Student: The target is the very-long-chain (3R)-3-hydroxyacyl-CoA dehydratase of Rhodosorus marinus. Its sequence is: MKLAKAYLFLYNTAVAIGWSFVLGNLIWGICTNDLWSTVEWSLKTSQTVAVLEVLHALLGVVRTNVFSTFVQVSSRIYILWVVADPFHYVVGKFLAFETMVLAWSLTEIPRYAYFAIGQVQKPPKWMTWLRYSSFIPLYPVGAASEAACLYAVLPLIKETRPYSIYMPNTLNFALDSYFTSICSLLVYIPGLPFMYSHMISQRAKYVKPAEPSSVSATKKVD

The starting binder is a nanobody, numbered sequentially along its chain: EVQLVESGGGLVQAGGSLRLSCAASGFTDELLAMYWYRQAPGKEREWVAAIPDDGRIHYADSVKGRFTISRDNSKNTVYLQMNSLKPEDTAVYYCNVVLLRSGISFRMYWGQGTQVTVSS

Predicted starting complex, target first:
């Protein structure tokens, strides 16, 4: 119990610090026109460590939907390791990459700080508001940027096929990164509105107006 | 407007050497990378070697240790030194350049290809 809270406090704090380094390195890399080399290690470390959150959800250390966590983490891992890293000499020059990392870091710093504080006290109202309101502009920017980066490098993925597995099987199936990239892009079409609607629901739950609904008041027994 | 002029192909005996070159011109965009690809008869095009603008040279496993890619940035020219050639290296070799377009995309341009034939 108390060990798990201490662990989560340290984990969330360390990752919030990691994303703060990503943001600082992003700004510095833009200013010096040397973005990828400046942001690479902080970005890879901070984003890849999020794989542990799937494990946290699976083991019940954190009460959250395992499927939702897996989908969100794996989509970012895919963009980072299949799209950005192999083609960093192209992707690192894209405005879409800059906006993607900006949206990611501005989303993650408040999120991890919120959960870290939550292990030791009730978070302030402004942190709760920030945690559950920041997605309004940042999720569309982040998702569009991710899709733009992936779409833009599809010709390179088609020609190089990074991380592809080609083996005979009874279905004559080959798992290749071009096919998975097309599938990933297609998932963005229904996935964006689905996830955005979910986040609006979560915001309504945690960021409520002070006044009760008049309809709810009429349901009360005298 | 972008032009790629490939040269250096030909017929050579197994174990021999060839040096391919590709001169790129007709653009003002940032040159991000230069590639060599090859396509054997009846097969899909495969990449051979890459030289990005950051200098991180990459080779396909089938040519490592035998082929050397280099570039002359003053002439926008890429070279492929092919040593210890095998009959399996017989293909049309294509030069490819990757140019940055406006910071949100890139374009790939292909040369006409030069035939390399390695006789046994």
């Amino acid at each position: 119990m108390k060990l798990a809270k201490a662990y989560l406090f340290l984990y969330n704090t360390a990752v919030a610090i990691g994303w703060s380094f990503v943001l600082g390195n992003l700004i510095w890399g833009i200013c010096t026109n040397d973005l990828w080399s400046t942001v690479e290690w902080s970005l890879k470390t901070s984003q890849t460590v999020a794989v542990l959150e799937v494990l946290h959800a699976l083991l019940g250390v954190v009460r959250t939907n395992v499927f939702s966590t897996f989908v969100q983490v794996s989509s970012r891992i895919y963009i980072l390791w299949v799209v950005a890293d192999p083609f960093h000499y192209v992707v690192g020059k894209f405005l879409a990459f800059e906006t993607m990392v900006l949206a990611w870091s501005l989303t993650e710093i408040p999120r991890y700080a919120y959960f870290a504080i939550g292990q030791v006290q009730k978070p302030p109202k402004w942190m709760t508001w920030l945690r559950y309101s920041s997605f309004i502009p940042l999720y569309p920017v982040g998702a569009a940027s991710e899709a733009a980066c992936l779409y833009a490098v599809l010709p390179l993925i088609k020609e190089t096929r990074p991380y592809s597995i080609y083996m005979p099987n009874t279905l004559n199936f080959a798992l290749d990164s071009y096919f998975t990239s097309i599938c990933s892009l297609l998932v963005y079409i229904p996935g964006l509105p689905f996830m955005y609607s979910h986040m609006i629901s979560q915001r309504a739950k945690y960021v409520k107006p002070a006044e009760p609904s008049s309809v709810s008041a009429t349901k009360k027994v005298d | 407007e972008v032009q790629l002029v490939e040269s250096g192909g030909g017929l050579v005996q197994a174990g021999g050497s060839l040096r391919l070159s590709c001169a790129a011109s007709g653009f003002t965009d940032e040159l991000l990378a230069m590639y060599w690809y090859r396509q054997a008869p009846g097969k899909e095009r495969e990449w051979v070697a890459a030289i990005p603008d950051d200098g991180r040279i990459h080779y396909a496993d089938s040519v490592k240790g035998r082929f050397t890619i280099s570039r002359d940035n003053s002439k926008n020219t890429v070279y492929l030194q092919m040593n210890s050639l095998k009959p399996e290296d017989t293909a049309v070799y294509y030069c490819n350049v990757v140019l940055l377009r406006s910071g949100i995309s890139f374009r790939m341009y292909w040369g006409q290809g030069t035939q390399v034939t390695v006789s046994s």

Where does it sit?

Tutor: On a mostly helical site, where the target's Y89, V90, F94 and L156 offer a largely hydrophobic surface, accompanied by the charges of K93 and E159. The structures and binding effects described here may be plausible, but all are computed, not measured.

Student: What does the first step, F106L in the binder's CDR3, do?

Tutor: It ranks lower than the start, which remains the working design. F106 lies against the target's V90, F94, A152, V153, P155 and L156. Leucine may be too small to cover that patch, but the variant cannot be placed reliably, so its contacts are unknown.

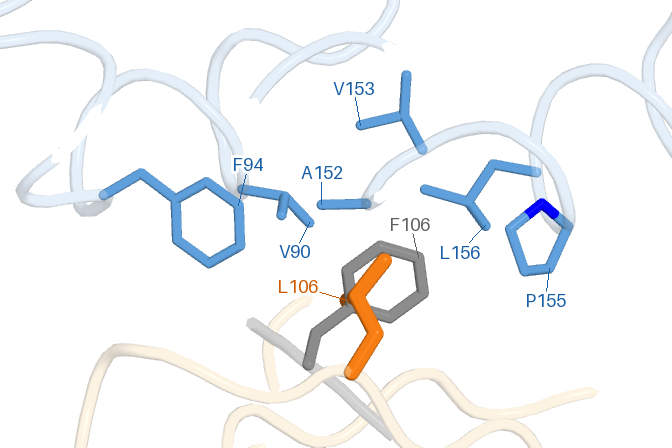
F106L is shown with the old side chain gray, the new one orange, and target residues including V90, F94 and L156 blue. Only one of the repeated predictions is pictured each time, with dashes for its possible hydrogen bonds; the text follows the consensus of the predictions, so the two can differ.

Student: And F106L together with D54E in CDR2?

Tutor: The pair is also expected to reduce affinity. The binder's D54 only grazes the target's H88, and again the variant's position is uncertain. Since F106L ranks lower alone, this says little about D54E.

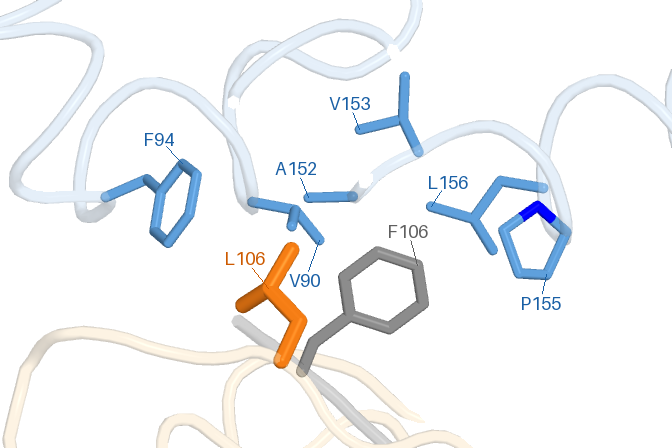
F106L is shown beside target V90, F94, A152 and L156.

Student: What about M108R in CDR3?

Tutor: It is expected to enhance affinity and joins the working design. Methionine touches the target's L156, whereas arginine forms a salt bridge with its E159, so pairing with that acid probably explains the gain. Elsewhere, the binder's R56 trades a hydrogen bond to target H88 for a salt bridge with target E40.

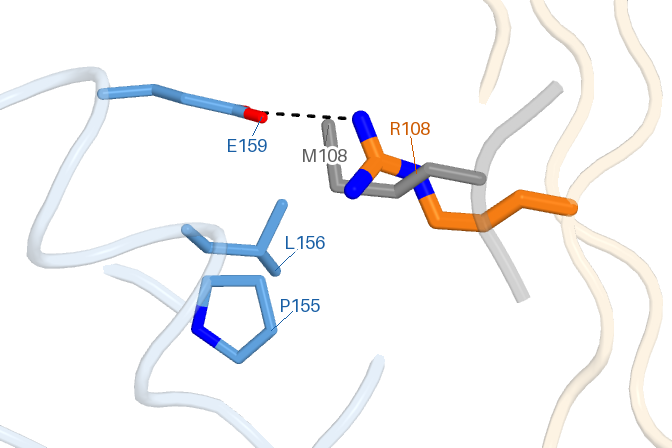
M108R is shown with target P155, L156 and E159.

Student: How does E30W in CDR1 fare?

Tutor: It is inferior by the score, so E30 stays. Glutamate forms a salt bridge with the target's K93, while tryptophan merely rests against that lysine. The larger surface apparently does not make up for the lost charge pair.

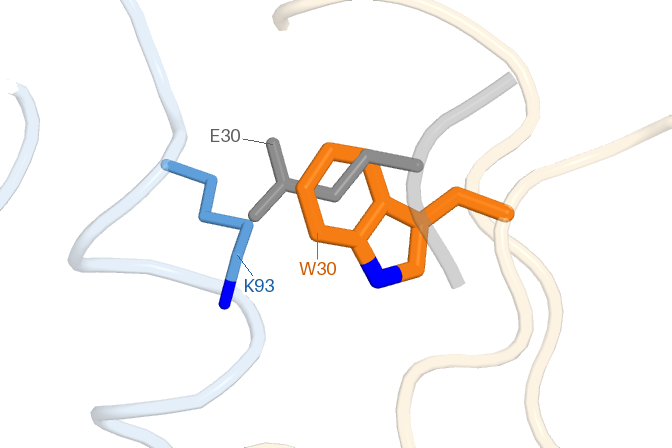
E30W is shown next to target K93.

Student: And A33F, in the same loop?

Tutor: That variant is expected to be a far weaker binder and is dropped. Alanine's methyl group sits against the target's Y89. No dependable placement emerges with phenylalanine, so crowding by the ring is a reasonable guess only.

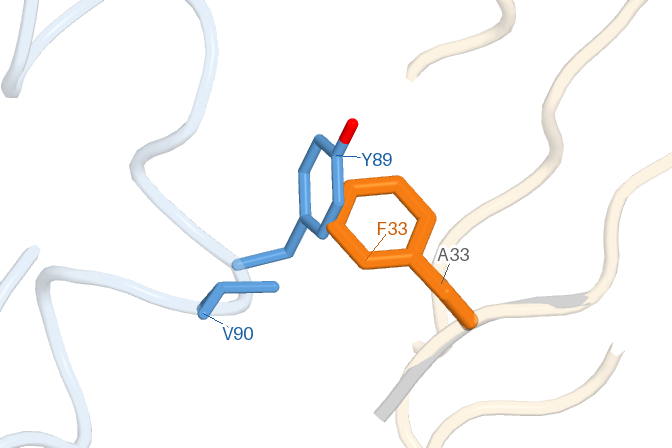
A33F is shown near target Y89 and V90, with the variant laid onto the earlier design's pose.

Student: What happens with Y35F, also in CDR1?

Tutor: It ranks about level and is not kept. Both rings contact the target's Y89, but only tyrosine hydrogen-bonds to it. That bond seems to add little, perhaps because water serves equally well as a partner.

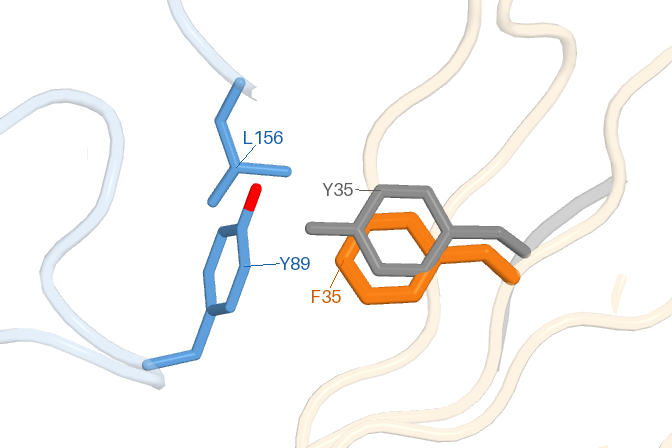
Y35F is shown with target Y89 and L156.

Student: And Y35R?

Tutor: This substitution ranks higher and is carried forward. Arginine gives up tyrosine's contacts with target Y89 and forms a salt bridge with target E159, which suggests that this acidic spot welcomes another positive charge. The binder's P52 also gains contact with target H88, and its I104 with target F94.

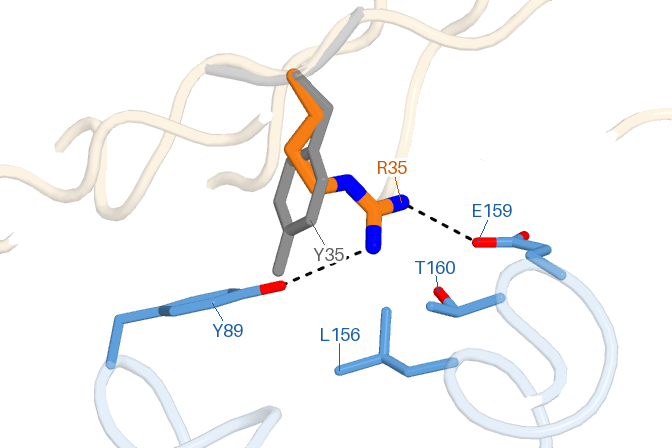
Y35R is shown with target Y89, L156, E159 and T160, with the old binder laid onto the new pose.

Student: What does R56Y in CDR2 do?

Tutor: Predicted affinity is essentially unchanged, and R56 stays. Tyrosine still leans on the target's H88, but the salt bridge to target E40 goes, as does the contact between binder P52 and H88. The bridge therefore looks replaceable.

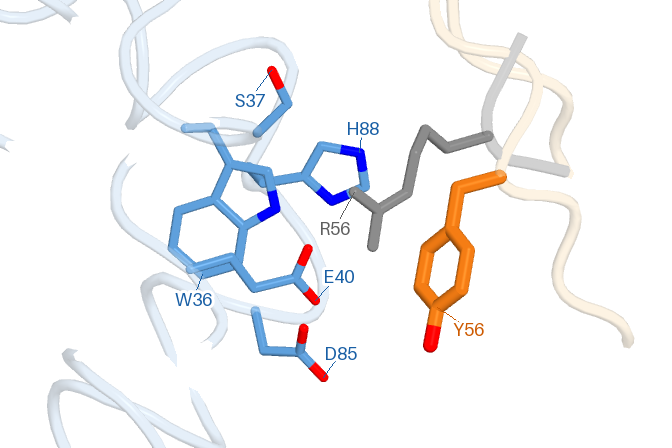
R56Y is shown among target W36, E40, D85 and H88.

Student: How about V98L and R108Y together, in CDR3?

Tutor: They are expected to reduce affinity, and neither is kept. Like valine, leucine only brushes the target's Y89 and V90, adding a faint touch on L156. Tyrosine meets target P155 but loses arginine's contact with L156 and its salt bridge to E159. The binder's P52 and I104 also part from target H88 and F94. The lost bridge is a plausible cause, though this step cannot separate the two substitutions.

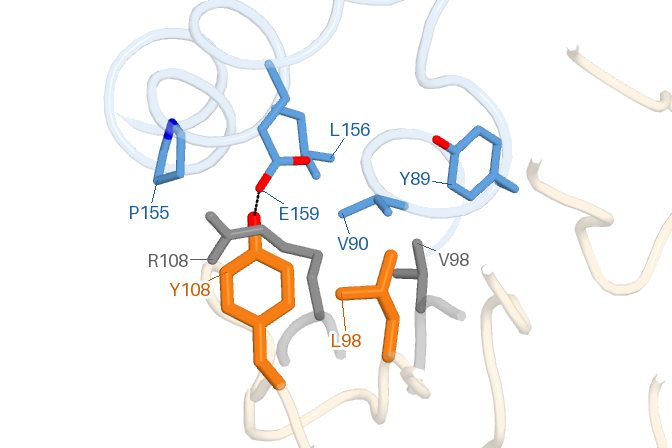
R108Y and V98L are shown with target Y89, V90, P155, L156 and E159.

Student: Back in CDR2, what about R56F?

Tutor: It ranks below the working design. Like tyrosine, phenylalanine keeps contact with target H88 and loses the E40 bridge, while binder P52 leaves H88. Since tyrosine holds level, those losses alone cannot explain the drop. The missing hydroxyl may matter, or the additional separation of binder I104 from target F94, but the contacts do not settle it.

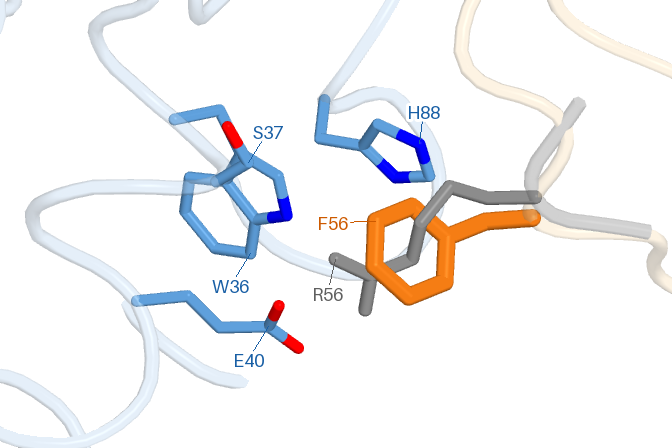
R56F is shown among target W36, S37, E40 and H88.

Student: What comes of combining A33L in CDR1 with I104F in CDR3?

Tutor: The result is far inferior by the score and is set aside. Leucine still touches target Y89, while residue 104 shifts from target F94 to L95 and A96. The binder's P52 and R56 both lose contact with target H88. Given A33F, bulk at position 33 is suspect, but I104F may share the blame.

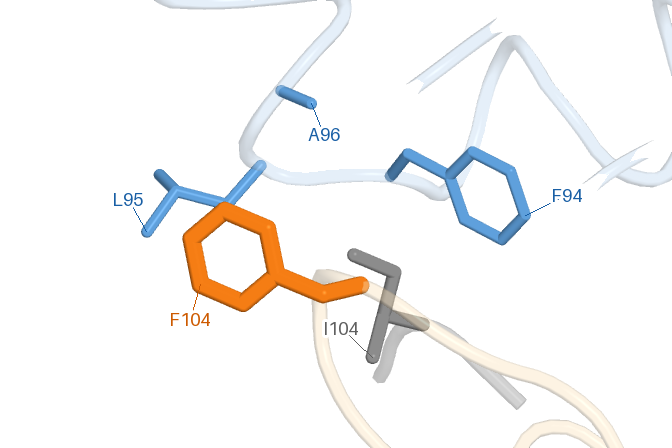
I104F is shown beside target F94, L95 and A96.

Student: And F106W?

Tutor: It is expected to give a weaker binder, so phenylalanine stays. Tryptophan retains the target's V90, F94 and L156, adds P155, and swaps packing against A152 for a hydrogen bond to its backbone. Those contacts do not explain the loss, though the larger ring may fit less comfortably.

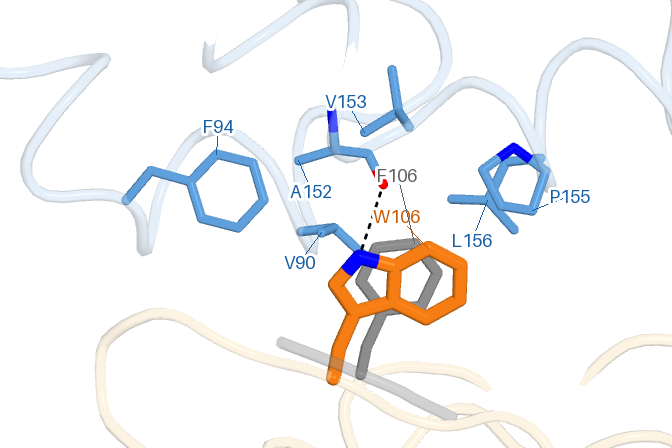
F106W is shown with target V90, F94, A152, P155 and L156.

Student: What does G103K in CDR3 do?

Tutor: It is superior by the score and enters the working design. By this stage glycine only skims the target's K93, F94 and L95. Lysine restores the starting design's backbone-to-backbone hydrogen bond with L95, lies against that leucine, and forms a salt bridge with target E98. Together these seem to outweigh the binder's P52 and I104 losing touch with target H88 and F94.

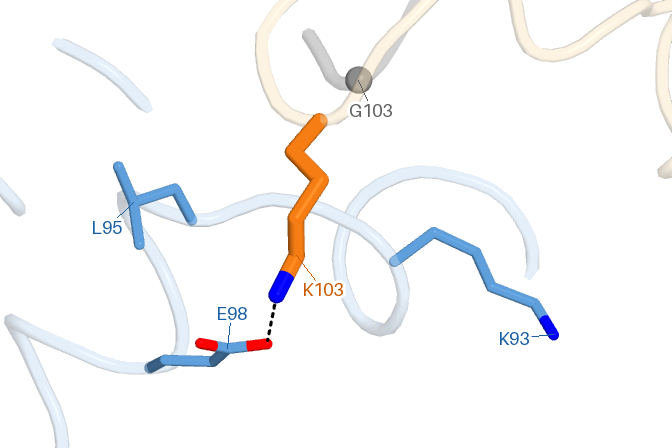
G103K is shown with target K93, L95 and E98.

Student: How about H58D in CDR2 with F106Y?

Tutor: The pair is expected to enhance affinity, and both are carried forward. Histidine scarcely reaches target H88, and aspartate has no lasting target contact. Tyrosine keeps the target's V90, F94 and L156, adds A152, and hydrogen-bonds to the A152 backbone. It may supply that bond without tryptophan's bulk, but neither substitution appears alone, so the credit belongs to the pair.

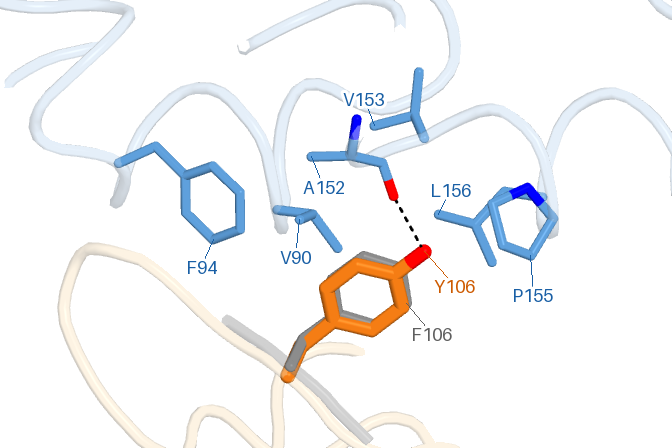
F106Y is shown with target V90, F94, A152 and L156.

Student: And K103V?

Tutor: It ranks about the same, and lysine stays. Valine loses the salt bridge to target E98 but keeps both the backbone hydrogen bond and the packing with target L95. This suggests that the gain over glycine owes more to engaging L95 than to charge.

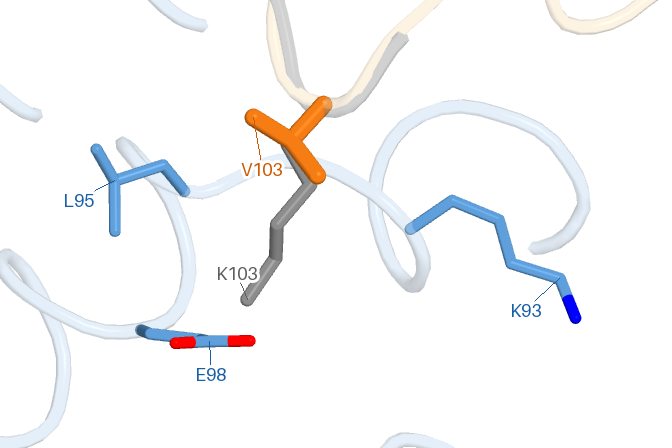
K103V is shown with target K93, L95 and E98.

Student: Which design is best overall?

Tutor: The one carrying Y35R, H58D, G103K, F106Y and M108R. It ranks far above the start, and its interface is predicted with confidence. Its sequence is: EVQLVESGGGLVQAGGSLRLSCAASGFTDELLAMRWYRQAPGKEREWVAAIPDDGRIDYADSVKGRFTISRDNSKNTVYLQMNSLKPEDTAVYYCNVVLLRSKISYRRYWGQGTQVTVSS

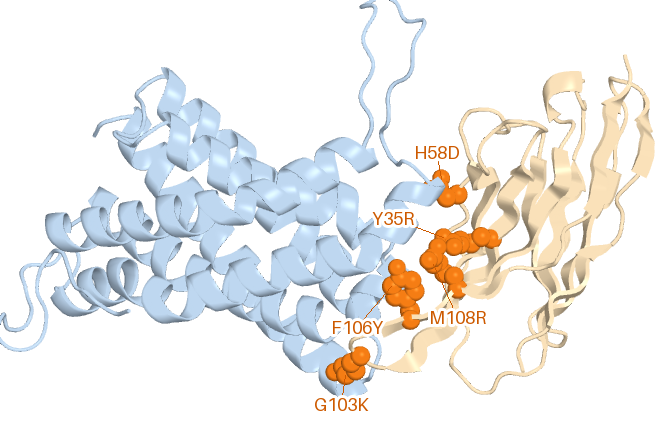
The final complex is shown with the target pale blue, the binder pale orange, and side chains that differ from the start as orange spheres.

Student: So what does this target want from a binder?

Tutor: The predictions favor arginines at binder positions 35 and 108, both paired with target E159, and glutamate at 30 facing target K93. At 106 they favor a single aromatic ring on the target's V90, F94 and L156 patch, with tyrosine, accompanied by D58, ranking best. Position 103 does well with lysine or valine lying against target L95 and bonding to its backbone. Position 33 appears to need a small side chain against target Y89, and 56 accepts arginine or tyrosine beside target H88.

The predictions disfavor leucine or tryptophan at 106, tryptophan at 30 and phenylalanine at 56. Above all they argue against bulk at 33, which is present in both of the variants that fall furthest.